# Editing a nanobody against PqqD

The starting design is a 126-residue nanobody with no reliably predicted position on its target, coenzyme PQQ synthesis protein D (PqqD) from Synechococcales.

Target: MSFQRLMTSSTKRFKQHHHAVCTELDGEVALFQSKTCDYLVLNETGSAIWKVLKAQPTLPEICKHLQDEYEVAPDECKLSVEAWLEAALEKNVIVVVDD

Starting design: EVQLVESGGGLVQAGDSLRLSCTASGRTSSIFLAAWFRQAPGKEREFVSVIAWRGGATDYADSVRGRFSISADSAKNTVYLQMNSLKPEDTAVYYCAVVLRSSDGEYRLGSDDAHWGQGTQVTVSS

Here is the predicted structure of the unmutated complex.
Amino acid sequence: MSFQRLMTSSTKRFKQHHHAVCTELDGEVALFQSKTCDYLVLNETGSAIWKVLKAQPTLPEICKHLQDEYEVAPDECKLSVEAWLEAALEKNVIVVVDD
Amino acid sequence: EVQLVESGGGLVQAGDSLRLSCTASGRTSSIFLAAWFRQAPGKEREFVSVIAWRGGATDYADSVRGRFSISADSAKNTVYLQMNSLKPEDTAVYYCAVVLRSSDGEYRLGSDDAHWGQGTQVTVSS
């Protein structure tokens, strides 16, 4: 399934990869994927998304959370979350929840 | 700049335990993660275990899960690997590595962004 088809399906849920070790230093959050040894540093928005993933949300649920916490337009929020999810899937730090 | 010194390796019998230490010096306040890797003769270096320098989250390779335990004492700038129920297959040079805060967004341990120790030999006889 292509990323575009995955993102147009508002029913897909996302979760943290169990091999993605998370750490924080001076406001920077880093993820280490222990299977690939890849490393990803998250900014404030990425850290907020990462924390919401514990609830295994859909894309609309992620956007709702961010709009409740930040002043962001719905279209801008959706685009930013989609970009973040695409990058995180590519780095194997998150996964799609099986139905 | 960080320097790493591993110690605690040796020759042991199958079923024995051994504790490795890795002490960091230099700019240790920048350490995000510490990890153990190992390399057996004729094989590629493989991941063993990782620990978040703060917060203490850990992960392990499947081959050592339940037998090995990683820990850190950030006050002593030291990471440990407790190795229990050792098998001949665990024979390798064990390396510690750290990932520093000022790294670019994405990279792998074992590249220019990681600092490695010189290694300590663990030999497990049957």

All structures and effects on binding here are computed, not measured in a laboratory. Numbering is sequential along each chain and follows no antibody scheme. Each step edits the working design, the best nanobody so far.

## Aspartate in place of Leu33, isoleucine in place of Thr58

Problem: Does predicted binding survive these CDR1 and CDR2 edits intact?

Solution: No, it weakens, and both are dropped. Neither version settles convincingly on the target, so contacts cannot explain the loss.

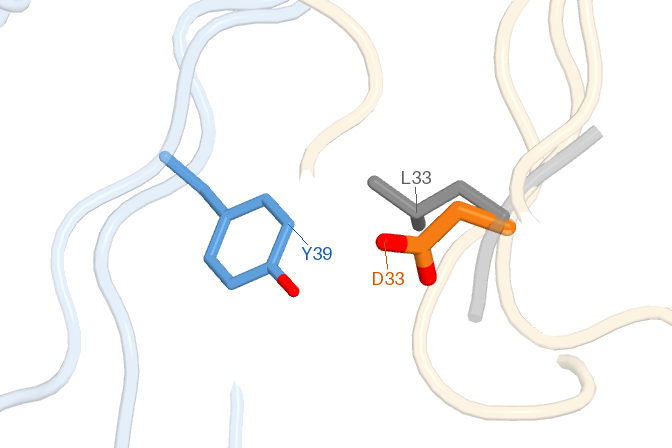
Aspartate (orange) replaces Leu33 (gray) near target Tyr39 (blue), with the old binder overlaid on the new pose. These views use one predicted model apiece and draw its polar contacts as dashes; the text goes by what most predictions agree on, which may be fewer bonds.

## Glycine in place of Ser30

Problem: Does removing this CDR1 side chain compromise predicted binding?

Solution: No, it matches the working design, and Ser30 stays. Glycine allows more backbone flexibility, but the nanobody's placement remains uncertain.

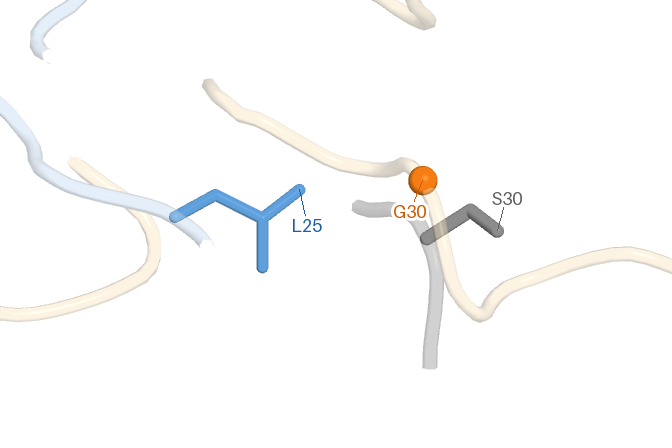
Glycine replaces Ser30, with target Leu25.

## Lysine in place of Arg54

Problem: Is the nanobody predicted to bind better with this CDR2 lysine?

Solution: No, about the same, so Arg54 stays. The positive charge is preserved, and there is still no dependable pose.

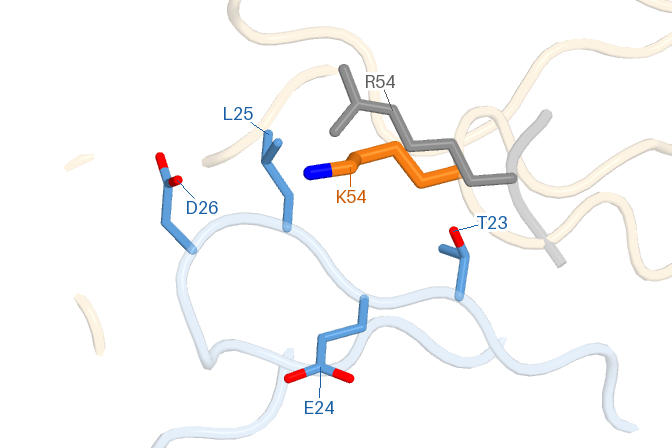
Lysine replaces Arg54, with target Thr23 through Asp26.

## Glutamine in place of Ile31

Problem: Does modelled binding survive this polar edit in CDR1?

Solution: Yes, intact but unimproved, so Ile31 stays. Neither version docks clearly enough to assign contacts.

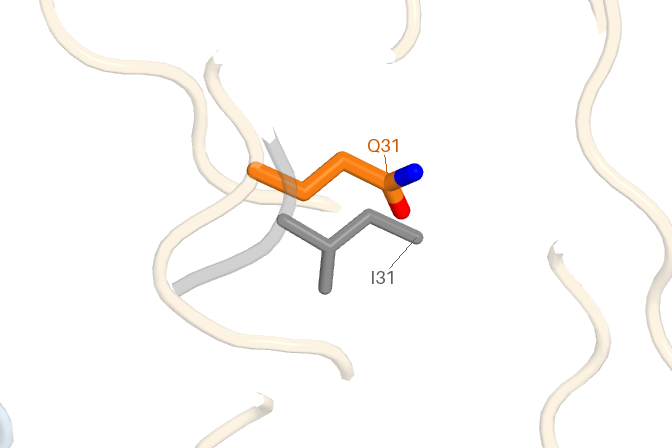
Glutamine replaces Ile31, with no target residue close enough to draw.

## Leucine in place of Phe32

Problem: Does trading this CDR1 ring for leucine compromise predicted binding?

Solution: No, it is an improvement, and Leu32 is kept. A credible pose emerges, with the leucine against target Leu25 and Ala30. A smaller, branched side chain may fit this nonpolar patch more easily.

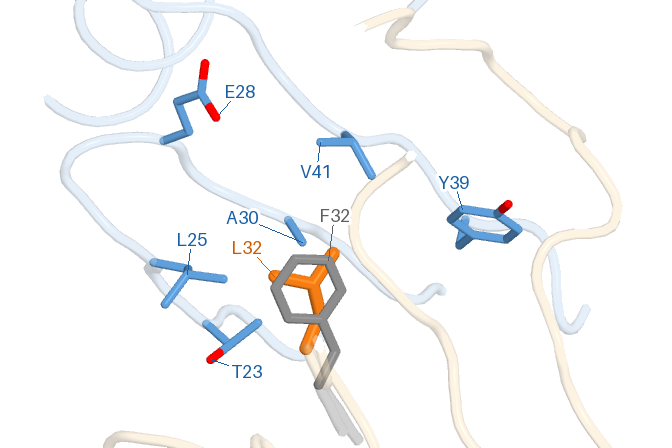
Leucine replaces Phe32, with target Thr23, Leu25 and Ala30.

## Leucine in place of Ser30

Problem: Is binding expected to improve with this larger CDR1 side chain?

Solution: No, it is about the same, and Ser30 stays. Serine grazes target Leu25, whereas leucine finds no lasting partner. Elsewhere, binder Tyr107 and Leu109 gain backbone hydrogen bonds with target Tyr39 and Cys37, and binder Arg108 gains a salt bridge with target Asp38, without evident net benefit.

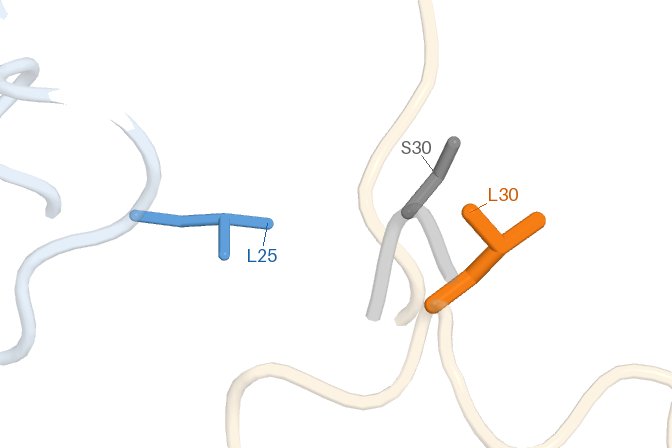
Leucine replaces Ser30, with target Leu25.

## Serine in place of Asp104, tyrosine in place of Glu106

Problem: Does predicted binding survive replacing both CDR3 acids?

Solution: Yes, and it improves, so both edits carry forward. Neither acid holds a steady contact. Ser104 now rests on target Asn43, while Tyr106 hydrogen-bonds to target Asp38 and lies against it, Leu40 and Lys91.

The three CDR3 contacts seen in the previous step also form, while binder Arg54 loses a backbone hydrogen bond to target Thr23. Less negative charge near Asp38 and added ring packing may both help, but neither edit can claim the gain alone.

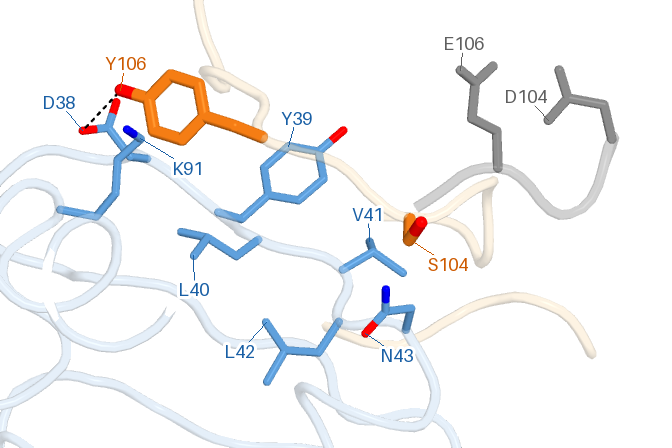
Serine and tyrosine replace Asp104 and Glu106 in an overlay, with target Asp38, Leu40, Asn43 and Lys91.

## Threonine in place of Val50

Problem: Does this similarly shaped CDR2 residue compromise modelled binding?

Solution: Yes, it does, and Val50 stays. Both residues touch target Val21 and Phe32, but threonine brings a hydroxyl that probably suits this greasy surface poorly. Binder Leu33 and Phe47 also lose their packing against target Thr23 and Cys37, respectively.

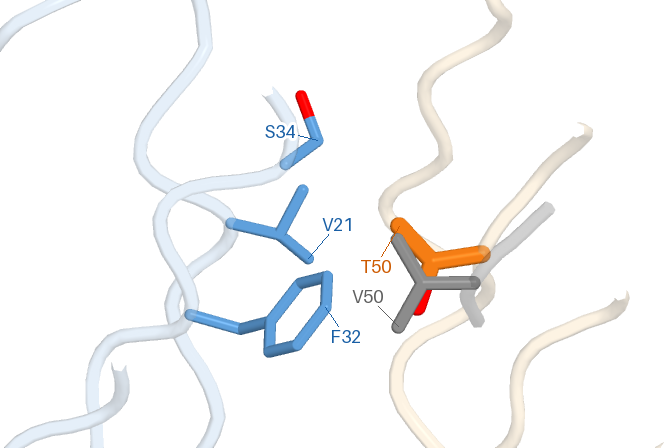
Threonine replaces Val50, with target Val21, Phe32 and Ser34.

## Leucines in place of Asp59 and Ser104

Problem: Is the nanobody predicted to bind better with these CDR2 and CDR3 leucines?

Solution: No, far worse, and both are dropped. Asp59 hydrogen-bonds to target His19 and Ser34, and Ser104 meets target Asn43. With the leucines, no reliable pose remains. Leucine's side chain cannot supply those bonds, a plausible cause, though this step does not separate the edits.

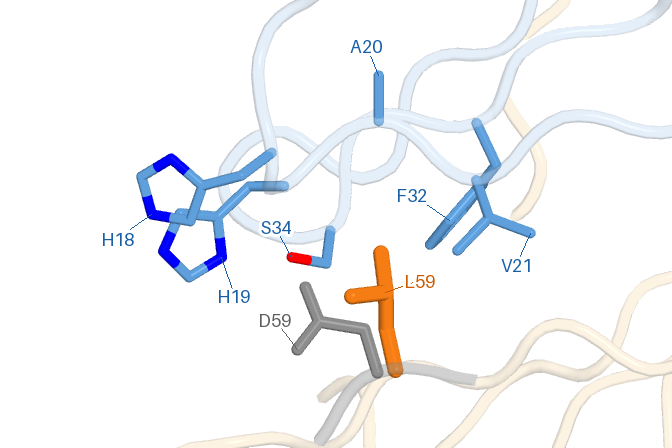
Leucine replaces Asp59, with target His19, Val21 and Ser34.

## Lysines in place of Ser29 and Arg54

Problem: Does computed binding survive these CDR1 and CDR2 lysines?

Solution: Yes, essentially unchanged, and neither is kept. Position 29 only brushes target Leu25 either way. Arg54's packing against Leu25 gives way to glancing contacts with target Thr23, Glu24 and Leu25, an apparently tolerable exchange.

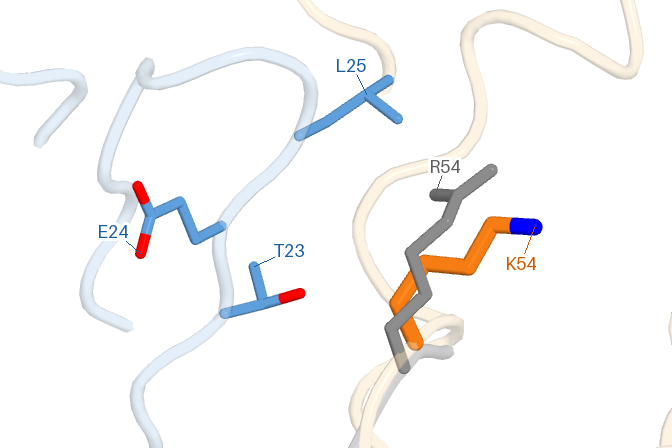
Lysine replaces Arg54, with target Thr23, Glu24 and Leu25.

## Phenylalanine in place of Tyr107

Problem: Does removing this CDR3 hydroxyl compromise predicted binding?

Solution: Yes, severely, so Tyr107 stays. Tyrosine lies against target Tyr39 and Val41 and shares a backbone hydrogen bond with Tyr39. Phenylalanine retains only the Tyr39 packing, and binder Arg54, Ser104 and Leu109 lose contacts too. Since the lost bond involves the backbone, the hydroxyl may act indirectly by positioning the loop.

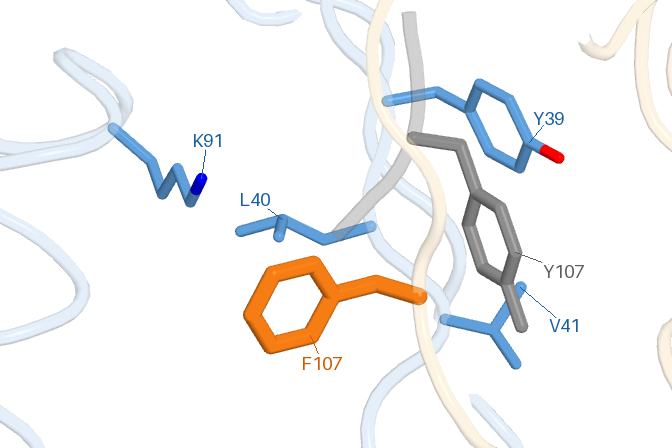
Phenylalanine replaces Tyr107 in an overlay, with target Tyr39, Leu40 and Val41.

## Arginine in place of Tyr106

Problem: Is binding expected to improve with this positive charge in CDR3?

Solution: No, it worsens, and Tyr106 stays. Tyrosine engages target Asp38, Leu40 and Lys91, while arginine holds none of them. Binder Ser104 loses its packing, Gly105 its backbone bond with target Val41, and Arg108 its salt bridge. The ring seems to seat the loop, which a charge opposite to Asp38's does not achieve.

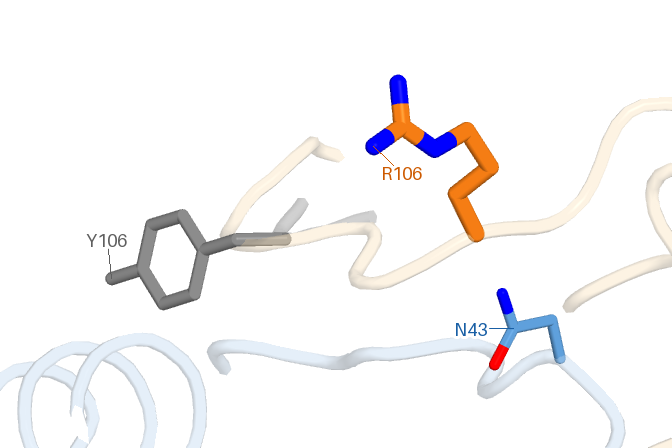
Arginine replaces Tyr106 in an overlay, with target Asn43.

## Serine in place of Asp59

Problem: Does predicted binding survive this smaller, neutral CDR2 residue intact?

Solution: No, it weakens greatly, and Asp59 stays. Serine still hydrogen-bonds to target Ser34 but loses the packing there and the bond to target His19. Together with the earlier leucine edit, this suggests that the site favors a carboxylate spanning both partners.

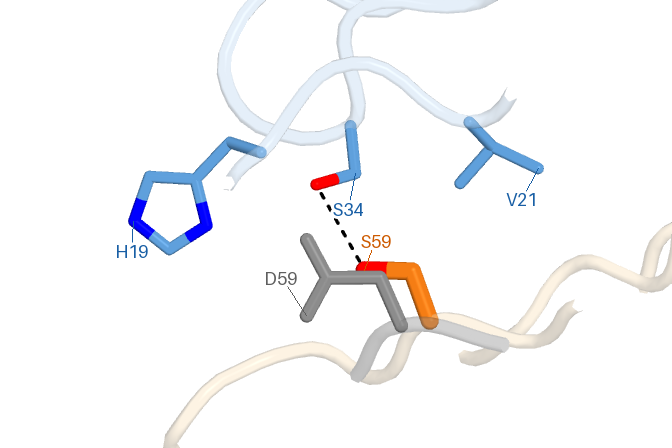
Serine replaces Asp59, with target His19, Val21 and Ser34.

## Tyrosine in place of Arg54

Problem: Does this CDR2 ring compromise modelled binding?

Solution: No, it is an improvement, and Tyr54 joins the working design. Like arginine, it leans on target Leu25, and it restores the backbone hydrogen bond to target Thr23. A rigid ring may steady this spot better than flexible arginine or lysine.

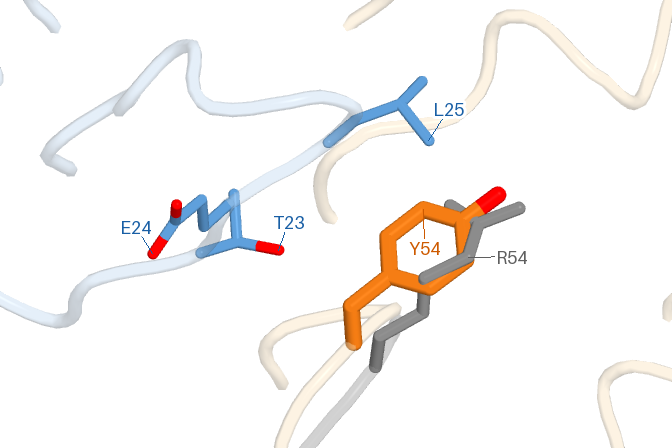
Tyrosine replaces Arg54, with target Thr23, Glu24 and Leu25.

## Proline in place of Leu109

Problem: Is the nanobody predicted to bind better with this CDR3 proline?

Solution: No, worse, so Leu109 stays. Leucine nestles against target Phe32 and Tyr39 and bonds to the backbone of target Cys37; proline merely skims target Leu40. Binder Leu32 gains contact with target Val41, but binder Ser104, Gly105 and Tyr106 all lose contacts. Proline, constrained and lacking a backbone NH, probably disrupts pairing with the target strand.

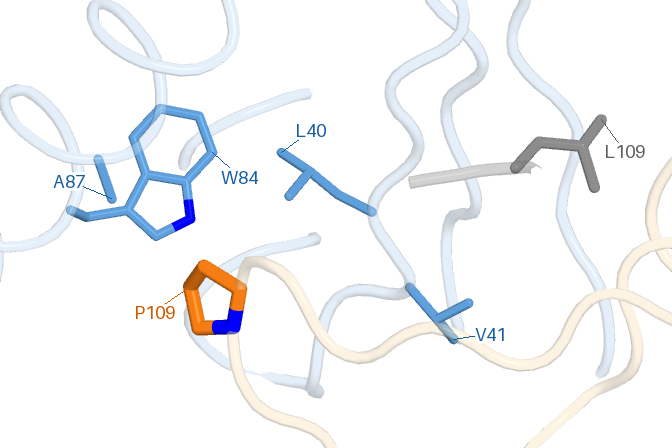
Proline replaces Leu109 in an overlay, with target Leu40, Val41, Trp84 and Ala87.

## Isoleucine in place of Leu32

Problem: Does computed binding survive this shift in CDR1 side-chain branching?

Solution: Yes, intact but no better, so Leu32 stays. Both residues touch target Thr23 and make a backbone hydrogen bond to it. Isoleucine gives up contact with target Leu25 at little apparent cost.

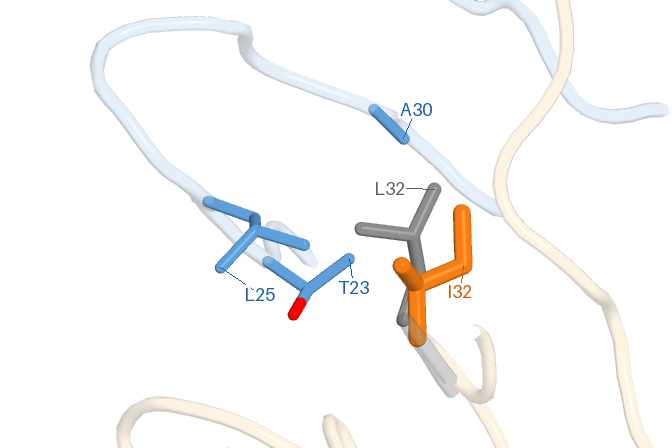
Isoleucine replaces Leu32, with target Thr23, Leu25 and Ala30.

## Phenylalanine in place of Leu33

Problem: Does this bulkier CDR1 residue compromise predicted binding?

Solution: No, it improves it, and Phe33 is kept. Leucine reaches target Thr23 and Phe32; the ring adds target Val21, Ala30 and Leu31. Binder Val99 also meets target Phe32, and binder Leu109 trades packing on target Tyr39 for Cys37. Broader nonpolar coverage seems to outweigh the loss of binder Leu32's backbone bond to Thr23.

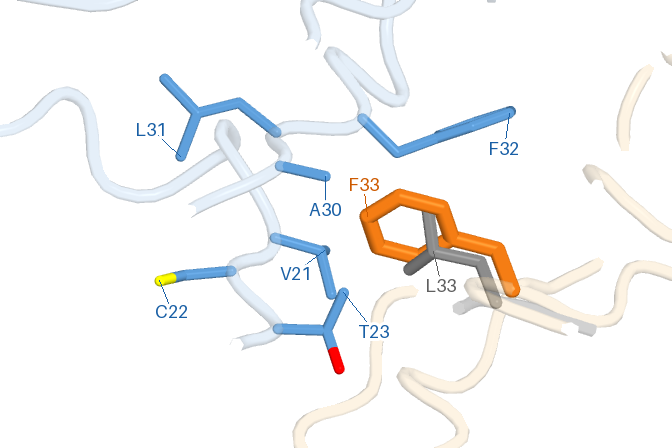
Phenylalanine replaces Leu33, with target Val21, Thr23, Ala30, Leu31 and Phe32.

## The resulting design

The best design carries Leu32, Phe33, Tyr54, Ser104 and Tyr106. It has a confidently modelled interface and is predicted to bind far better than the start.

Final design: EVQLVESGGGLVQAGDSLRLSCTASGRTSSILFAAWFRQAPGKEREFVSVIAWYGGATDYADSVRGRFSISADSAKNTVYLQMNSLKPEDTAVYYCAVVLRSSSGYYRLGSDDAHWGQGTQVTVSS

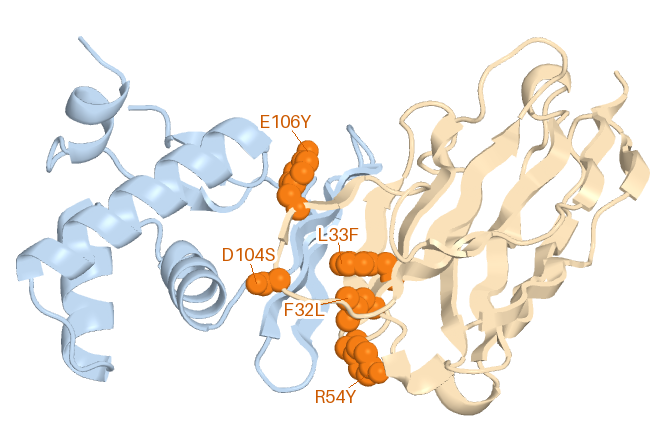
The final complex shows the target in pale blue, the binder in pale orange and edited side chains as orange spheres.

## What PqqD wants from a binder

The predictions favor nonpolar cover over the target strands bearing Val21, Leu25, Ala30 and Phe32. On the binder, that means leucine or isoleucine at 32, phenylalanine at 33, valine at 50 and tyrosine at 54.

They also favor a CDR3 whose Gly105, Tyr107 and Leu109 pair backbones with target Val41, Tyr39 and Cys37, supported by binder Ser104 and Tyr106. Binder Asp59 supplies a polar anchor to target His19 and Ser34. Salt bridges join binder Asp62 to target Lys35 and binder Arg101 to target Asp26 and Glu28, though no step tests them.

In the binder, the predictions argue against polar threonine at 50, losing the carboxylate at 59, arginine at 106, removing the hydroxyl at 107 and proline at 109.